The target was the bacterial protein cytolethal distending toxin C.

Target sequence: MKKIITLFFMFITLAFATPTGDLKDFTEMVSIRSLETGIFLSAFRDTSKDPIDQNWNIKEIVLSDELKQKDKLADELPFGYVQFTNPKESDLCLAILEDGTFGAKSCQDDLKDGKLETVFSIMPTTTSAVQIRSLVLESDECIVTFFNPNIPIQKRFGIAPCTLDPIFFAEVNELMIITPPLTAATPLE

Starting minibinder: SPEMFEFLKEIIEEDFDSMSDGEVQELLLLIMQVPGEERKELMKLYRKAMYRRFMKRLFGRRQ

This is the structural model for those sequences.
Amino acid sequence: MKKIITLFFMFITLAFATPTGDLKDFTEMVSIRSLETGIFLSAFRDTSKDPIDQNWNIKEIVLSDELKQKDKLADELPFGYVQFTNPKESDLCLAILEDGTFGAKSCQDDLKDGKLETVFSIMPTTTSAVQIRSLVLESDECIVTFFNPNIPIQKRFGIAPCTLDPIFFAEVNELMIITPPLTAATPLE
Amino acid sequence: SPEMFEFLKEIIEEDFDSMSDGEVQELLLLIMQVPGEERKELMKLYRKAMYRRFMKRLFGRRQ
């Protein structure tokens, strides 16, 4: 009797449980914003008027053993690796270029040539904010915002040494938040 | 102490996913009281658990 009622309840719930879902499940897109400034991180600000191009898909990747040796902090920091991909073109990645500026390049070509300009490690904090560590140079620098009145605020992103020791607070300029994408939002009644 | 190390390790390995954000922060404070190489090993485990917790919350895909 109790089992029959439980099974009947499960059938009814399953029949009506079409997930409209978690909005995260319908978009893998996110925006990445500085906690310091609220400005979103973009490689396409000057080259695209489409708001979707200002968002990212986050792709988890596994580095080959050869490439992983370029992460000098891999043994101490057991975080995974990611690439930030364009939502409309999955082989177009956020990159830190050799001149220290943010741009875009082929995700696959970067891995093939081993520069790892497109490879990052997201490092959670005790808050909802994260540090985003780059594998360029000595693999010990994080995405930061900086102040310079001669540079448009939207381009005031760079890299600087990460705060890694948990005794110290990370500076607000090295903290990023992963937010809902820049897209049309429909109010619910 | 070996007892404190095993206690904190067990919390990280078995209870972490069910902890609140406040409890996760309290756990870090306890780990920082552990000296030497035991602390380094606990921090490595804690960081790995935090990463999986973050990715699970961000994408809802790793339950």
């Amino acid at each position: 009797m109790k089992k029959i009622i439980t099974l009947f309840f499960m059938f009814i719930t399953l029949a009506f449980a079409t997930p409209t879902g978690d909005l995260k499940d319908f978009t893998e897109m996110v925006s990445i914003r500085s906690l310091e400034t609220g400005i979103f991180l973009s490689a396409f600000r000057d080259t695209s008027k489409d708001p979707i191009d200002q968002n990212w898909n986050i792709k988890e990747i596994v580095l080959s053993d050869e490439l992983k040796q370029k992460d000098k902090l891999a043994d101490e920091l057991p975080f995974g690796y990611v690439q930030f991909t364009n939502p409309k073109e999955s082989d177009l990645c956020l990159a830190i270029l050799e001149d220290g500026t943010f741009g875009a390049k082929s995700c696959q070509d970067d891995l093939k040539d081993g520069k790892l300009e497109t490879v990052f490690s997201i490092m959670p904090t005790t808050t909802s904010a994260v540090q985003i560590r780059s594998l360029v140079l000595e693999s010990d620098e994080c995405i930061v915002t900086f102040f310079n009145p001669n540079i448009p605020i939207q381009k005031r992103f760079g890299i600087a040494p990460c705060t890694l020791d948990p005794i110290f607070f990370a500076e607000v300029n090295e903290l990023m938040i992963i937010t809902p994408p820049l897209t049309a939002a429909t109010p619910l009644e | 102490s070996p007892e404190m190390f095993e206690f904190l390790k067990e919390i990280i390995e078995e209870d972490f996913d069910s902890m609140s954000d406040g409890e996760v922060q309290e756990l870090l404070l306890l780990i920082m009281q552990v000296p030497g190489e035991e602390r380094k090993e606990l921090m490595k485990l804690y960081r790995k658990a935090m990463y999986r917790r973050f990715m699970k919350r961000l994408f809802g895909r790793r339950q």

Every structure and every verdict on binding here came from computation, not measurement.

The first trial made R47V/F54Y/L58Q in the binder's third helix, and I'd call it a predicted loser for binding. It exchanged a long cation for a small branched side chain, added a hydroxyl to a phenyl ring and turned a leucine polar. Neither the starting design nor the variant could be placed reliably on the target, so no contacts explained the decline. The starting sequence remained the working design.

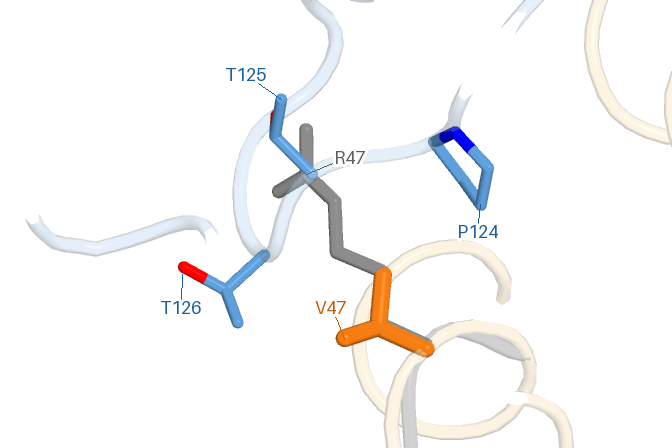
R47V near target Pro124, Thr125 and Thr126, with the old side chain in gray, the new one in orange and target residues in blue. Here and below, any dashes link polar atoms that lie close in one sampled model; the description keeps to bonds found in a majority of the models.

In the second trial, adding K48I/L58Y to the binder was predicted to weaken binding. The third helix lost a positive charge at 48 and gained an aromatic ring at 58. The binder still had no dependable position on the target, so I couldn't say which substitution hurt, and neither was kept.

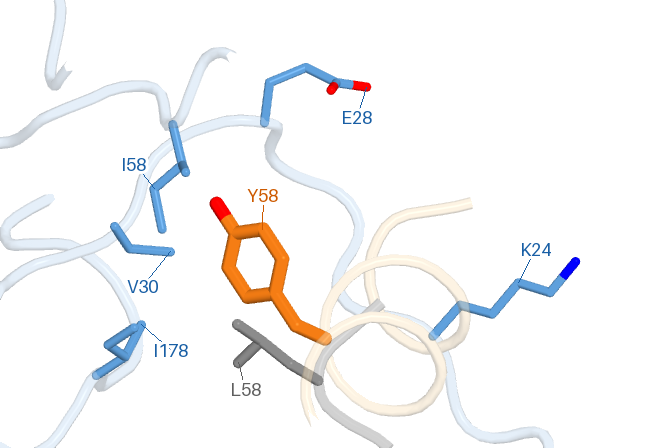
L58Y with target Val30, Ile58 and Ile178.

Applied to the working design in the third trial, M43F/K44R/Y51F disfavored binding in the model. These were fairly conservative changes to the third helix: one hydrophobic residue for another, one cation for another, and the removal of a hydroxyl. Again there was no trustworthy interface to interpret, and the set was dropped.

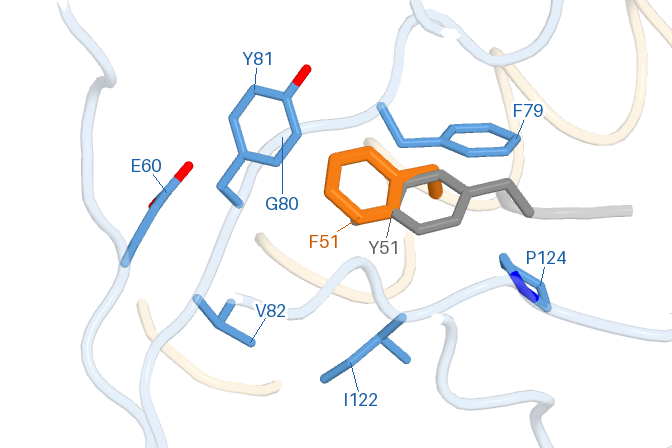
Y51F with target Glu60, Phe79 and Gly80.

The fourth trial made R47Q/L58Q, which I'd call about neutral for predicted binding. This variant did settle in a defined place, with binder Gln47 against target Pro78 and Phe79, and binder Gln58 against target Ile178. Both glutamines thus met nonpolar side chains, which offer an amide little to hydrogen-bond with. That may be why the contacts brought no clear gain. The starting sequence stayed as the working design.

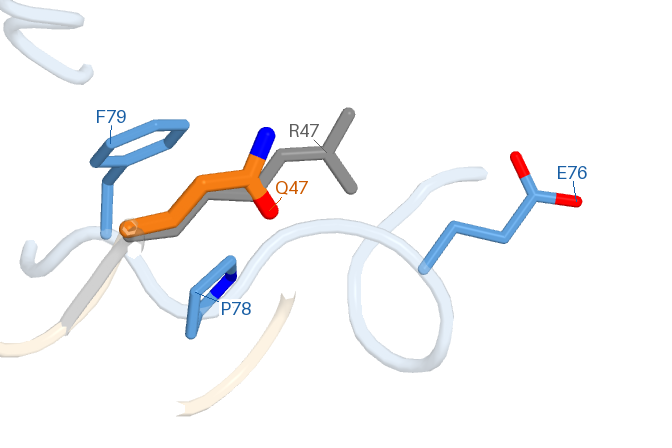
R47Q with target Glu76, Pro78 and Phe79.

In the fifth trial, adding R47N/R57N was expected to make binding weaker. Two arginines in the third helix became asparagines, which are short, uncharged and relatively poor helix formers. A less stable helix was one possible cause, but with neither design reliably docked, the contacts gave no answer. The pair was discarded.

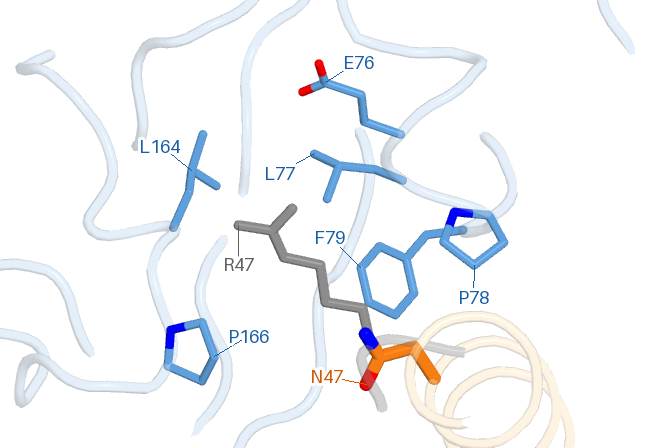
R47N with target Leu77, Pro78, Phe79 and Leu164.

The sixth trial applied M32A/K44R/F59Y to the working design, and the prediction was unfavorable for binding. It trimmed a methionine in the second helix, and in the third it swapped cations at 44 and added a hydroxyl at 59. The binder's placement stayed uncertain, leaving the loss unexplained, and nothing was carried forward.

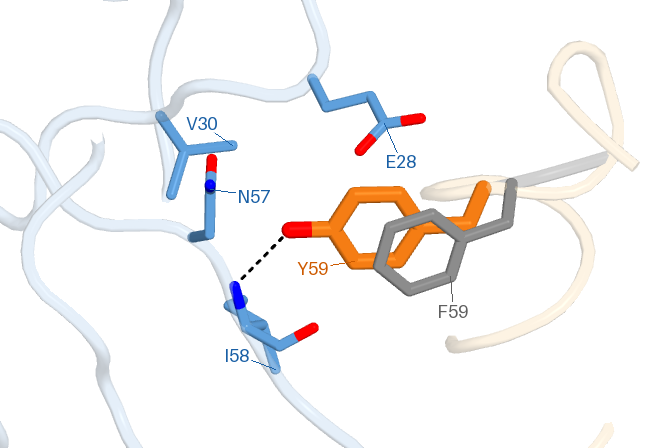
F59Y with target Glu28, Val30 and Ile58.

The seventh trial made D21N/Q25H in the second helix, and I'd call it a big winner for predicted binding. Where the starting design had no settled position, binder Asn21 now rested on target Thr126, and binder His25 both packed against that threonine and hydrogen-bonded to it. Threonine presents a methyl and a hydroxyl together, so neutral polar partners plausibly suited this loop. Removing the aspartate's charge may also have helped against an acidic target. The substitutions came together, so neither could take the credit alone, and both entered the working design.

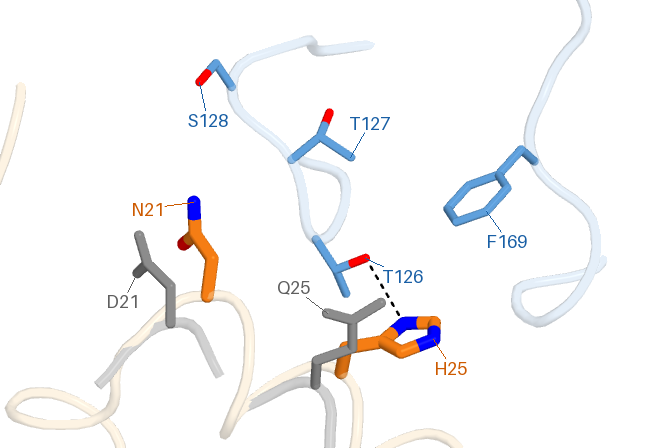
D21N and Q25H with target Thr126, Thr127 and Phe169.

In the eighth trial, adding K44L/Y51P/M55L was predicted to make binding far weaker. In the working design's third helix, Lys44 formed a salt bridge with target Asp75. Binder Tyr51 hydrogen-bonded to target Glu60 and lay against Glu60, Phe79 and Gly80, while binder Met55 also touched Glu60. The variant no longer docked reliably. Leucine cannot make the salt bridge, and a proline in mid-helix tends to kink the backbone, so either could have contributed. The set was rejected.

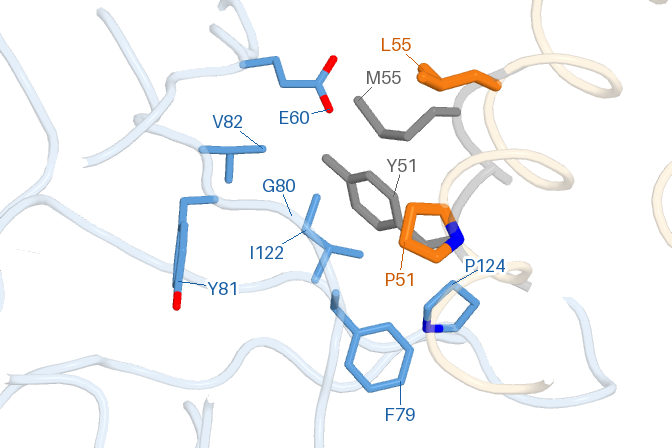
Y51P and M55L with target Glu60, Phe79 and Gly80.

Applied to the working design in the ninth trial, R47Y/K48R/Y51E disfavored modelled binding. Binder Arg47 had hydrogen-bonded to the backbone of target Glu76 and Leu164 while lying across the loop of Leu77, Pro78 and Phe79. Tyrosine kept that packing without the hydrogen bonds, and binder Arg48 sat on target Pro78 as the lysine had. Binder Glu51 still touched target Phe79, but its hydrogen bond went to the backbone of Gly80 instead of to Glu60.

The binder also shifted, separating its Met55 from target Glu60 and its Phe59 from target Thr27, and breaking a salt bridge between its Arg62 and target Asp25. My reading was that the far end of the third helix had lost its hold with nothing to compensate. The working design was unchanged.

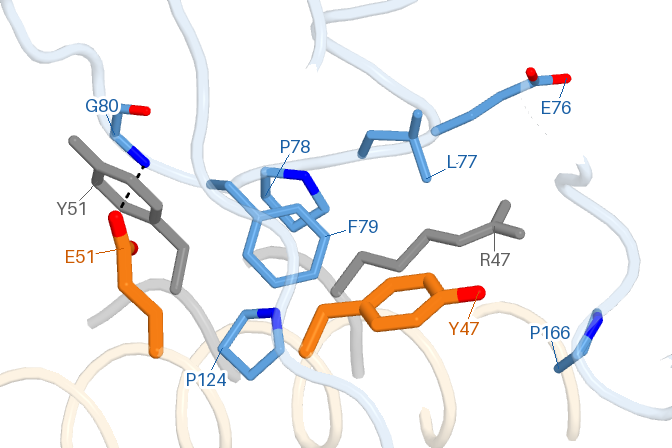
R47Y and Y51E with target Leu77, Pro78, Phe79 and Gly80.

The tenth trial made M32F/Y46W/Y51D, which I'd call a heavy loser for predicted binding. Binder Met32, in the second helix, had packed against target Pro166 and Ile167, whereas binder Tyr46, in the third, only grazed target Thr126. Both became bulkier, and Tyr51 gave way to a short acid that would sit near target Glu60. Crowding, charge repulsion or aspartate's poor helix propensity could each have mattered, but the variant had no credible pose in which to tell them apart. It was dropped.

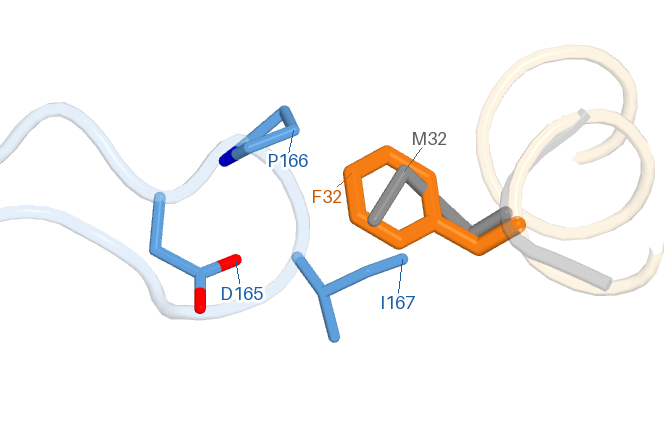
M32F with target Asp165, Pro166 and Ile167.

In the eleventh trial, adding K44N/K48V was expected to weaken binding sharply. The two lysines sat one turn apart on the binder's third helix, Lys44 paired with target Asp75 and Lys48 lying on target Pro78. With both shortened and neutralized, the binder lost its defined position. I inferred that reach, positive charge or both were useful beside the target's acidic Asp75 and Glu76, though the two positions were not tested separately. Both lysines stayed.

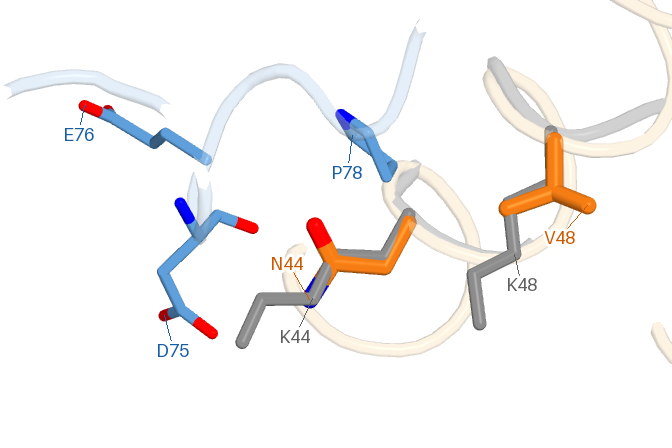
K44N and K48V with target Asp75, Glu76 and Pro78.

The twelfth trial applied L28H/K44R/F54L to the working design and strongly disfavored computed binding. In the second helix, binder Leu28 had packed on target Pro166, but the histidine lay against Thr126 instead. Binder Arg44 kept the charge yet made no lasting contact, so the bridge to target Asp75 was gone. Binder Leu54 touched the same hydrophobic patch as the phenylalanine, target Ile122, Pro124 and Val130, with a smaller side chain.

The pose moved, and binder Tyr51 and Arg57 gained hydrogen bonds to the backbone of target Gly80 and Ser128, respectively. However, binder Asn21 and His25 lost their packing on target Thr126, and binder Arg47 lost its bond to the target's Glu76 backbone. The new bonds apparently did not repay those losses, and the set was not kept.

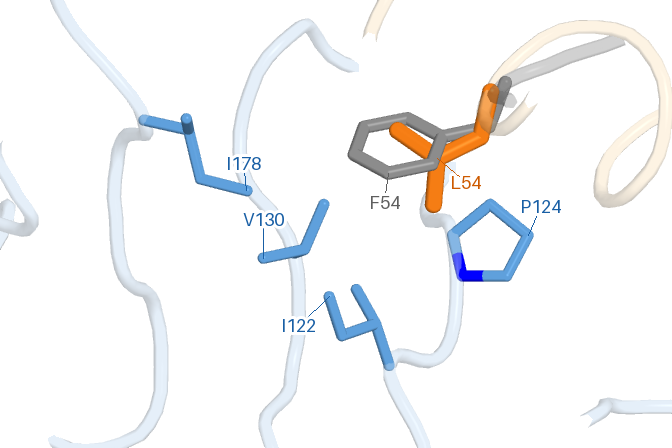
F54L with target Ile122, Pro124, Val130 and Ile178.

The thirteenth trial made P2S/L28A/Y51W, and I'd call it a predicted loser by a wide margin. Position 2, in the first helix, had no persistent contact before or after. Binder Ala28 touched target Ile167 where the leucine had covered Pro166. Binder Trp51 stayed on target Phe79 and Gly80 and reached Ile122, but gave up the hydrogen bond to Glu60. The binder shifted, and its Arg62 lost the salt bridge to target Asp25. Both replacements of Leu28 had now accompanied large losses, suggesting that its fit on Pro166 mattered, although neither was made alone. This variant was also set aside.

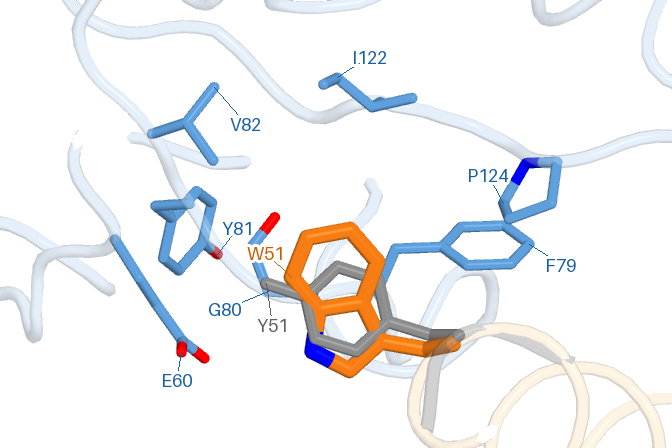
Y51W with target Glu60, Phe79, Gly80 and Ile122.

In the fourteenth trial, adding R47Y/Y51E/M55F was predicted to make binding tighter. As in the ninth trial, binder Tyr47 covered target Leu77, Pro78 and Phe79 without the arginine's hydrogen bonds, and binder Glu51 touched target Phe79 and bonded to the Gly80 backbone in place of Glu60. The new feature was binder Phe55, which packed on target Ile58 where the methionine had touched Glu60. As the pose shifted, binder Asn21 also reached target Thr127, and the salt bridge from binder Arg62 to target Asp25 broke again, evidently a tolerable loss.

This variant differed from the ninth only in keeping Lys48 and carrying Phe55. A ring against the target's nonpolar strand plausibly steadied the end of the helix, but avoiding K48R may have counted too. All three substitutions joined the working design.

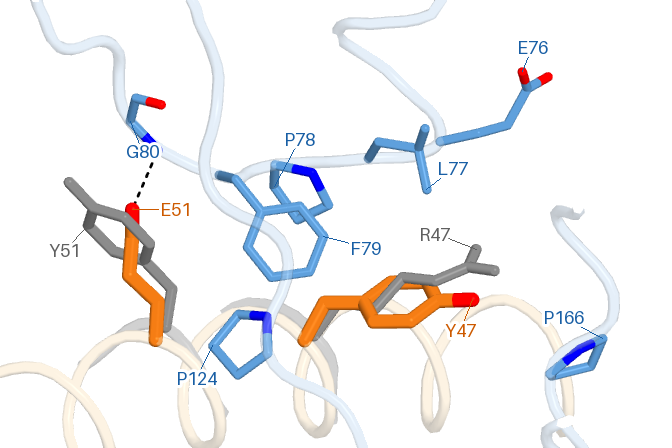
R47Y and Y51E beside the target stretch from Glu76 to Gly80.

Applied to the working design in the fifteenth trial, L58V/F59L/R62D favored predicted binding. At the end of the third helix, binder Val58 kept the leucine's contact with target Ile178. Binder Phe59 had only brushed target Thr27, whereas Leu59 packed against target Ile58. Position 62, in the binder's tail, made no stable contact as either arginine or aspartate, but neighboring Arg61 gained a hydrogen bond to the backbone of target Ile58. The smaller aliphatic side chains may have let this end sit closer to the target's strands, though no single substitution was isolated. All three were kept.

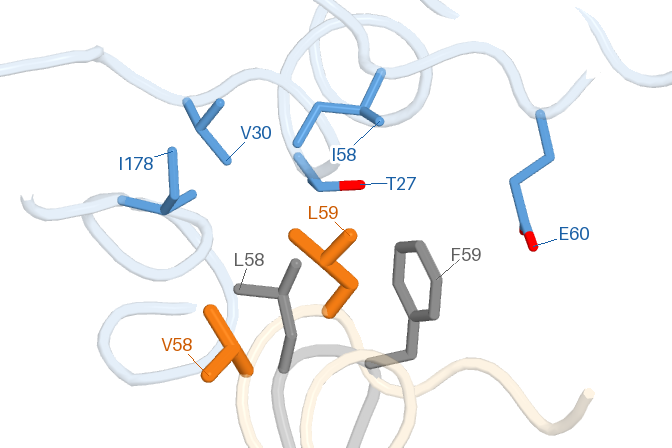
L58V and F59L with target Thr27, Ile58 and Ile178.

That design, carrying D21N/Q25H/R47Y/Y51E/M55F/L58V/F59L/R62D, was the best of the run, with a confidently modelled interface and far better predicted binding than the start.

Final design: SPEMFEFLKEIIEEDFDSMSNGEVHELLLLIMQVPGEERKELMKLYYKAMERRFFKRVLGRDQ

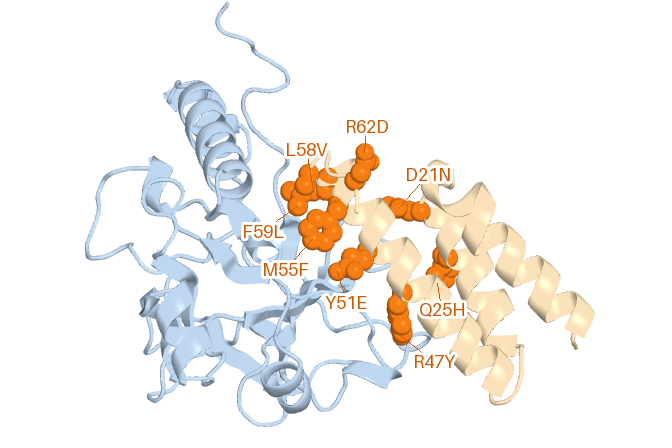
The final complex, with the target in pale blue, the binder in pale orange and the side chains that differ from the start as orange spheres.

Taken together, the predictions favored a binder whose third helix laid mostly nonpolar side chains along the target. Binder Tyr47 and the long chains of Lys44 and Lys48 gathered around target Pro78, binder Met50 met target Pro124 and Thr125, and binder Phe54 covered target Ile122, Pro124, Val130 and Ile178. Further along, aliphatic residues at binder 58 and 59 met target Ile178 and Ile58. Polar contacts bordered this strip: binder Glu51 and Arg61 bonded to the backbone of target Gly80 and Ile58, and target Glu60 took a salt bridge from binder Arg61 and a hydrogen bond from binder Gln63. Binder Phe55 also lay on Glu60 in the final model, with Leu59 now on target Ile58.

On the second helix, the predictions favored neutral polar residues at 21 and 25 facing target Thr126, the pair behind the largest gain, and they retained hydrophobic Leu28 and Met32, which joined the third helix's Met43 around target Pro166. They disfavored sets that put proline or aspartate at binder 51, replaced Leu28, or replaced Lys44 or Lys48, even with arginine. Since every trial changed several residues, those cautions applied to combinations, and context mattered: the same Tyr47 and Glu51 appeared in both a predicted loss and a predicted gain, depending on what stood at 48 and 55.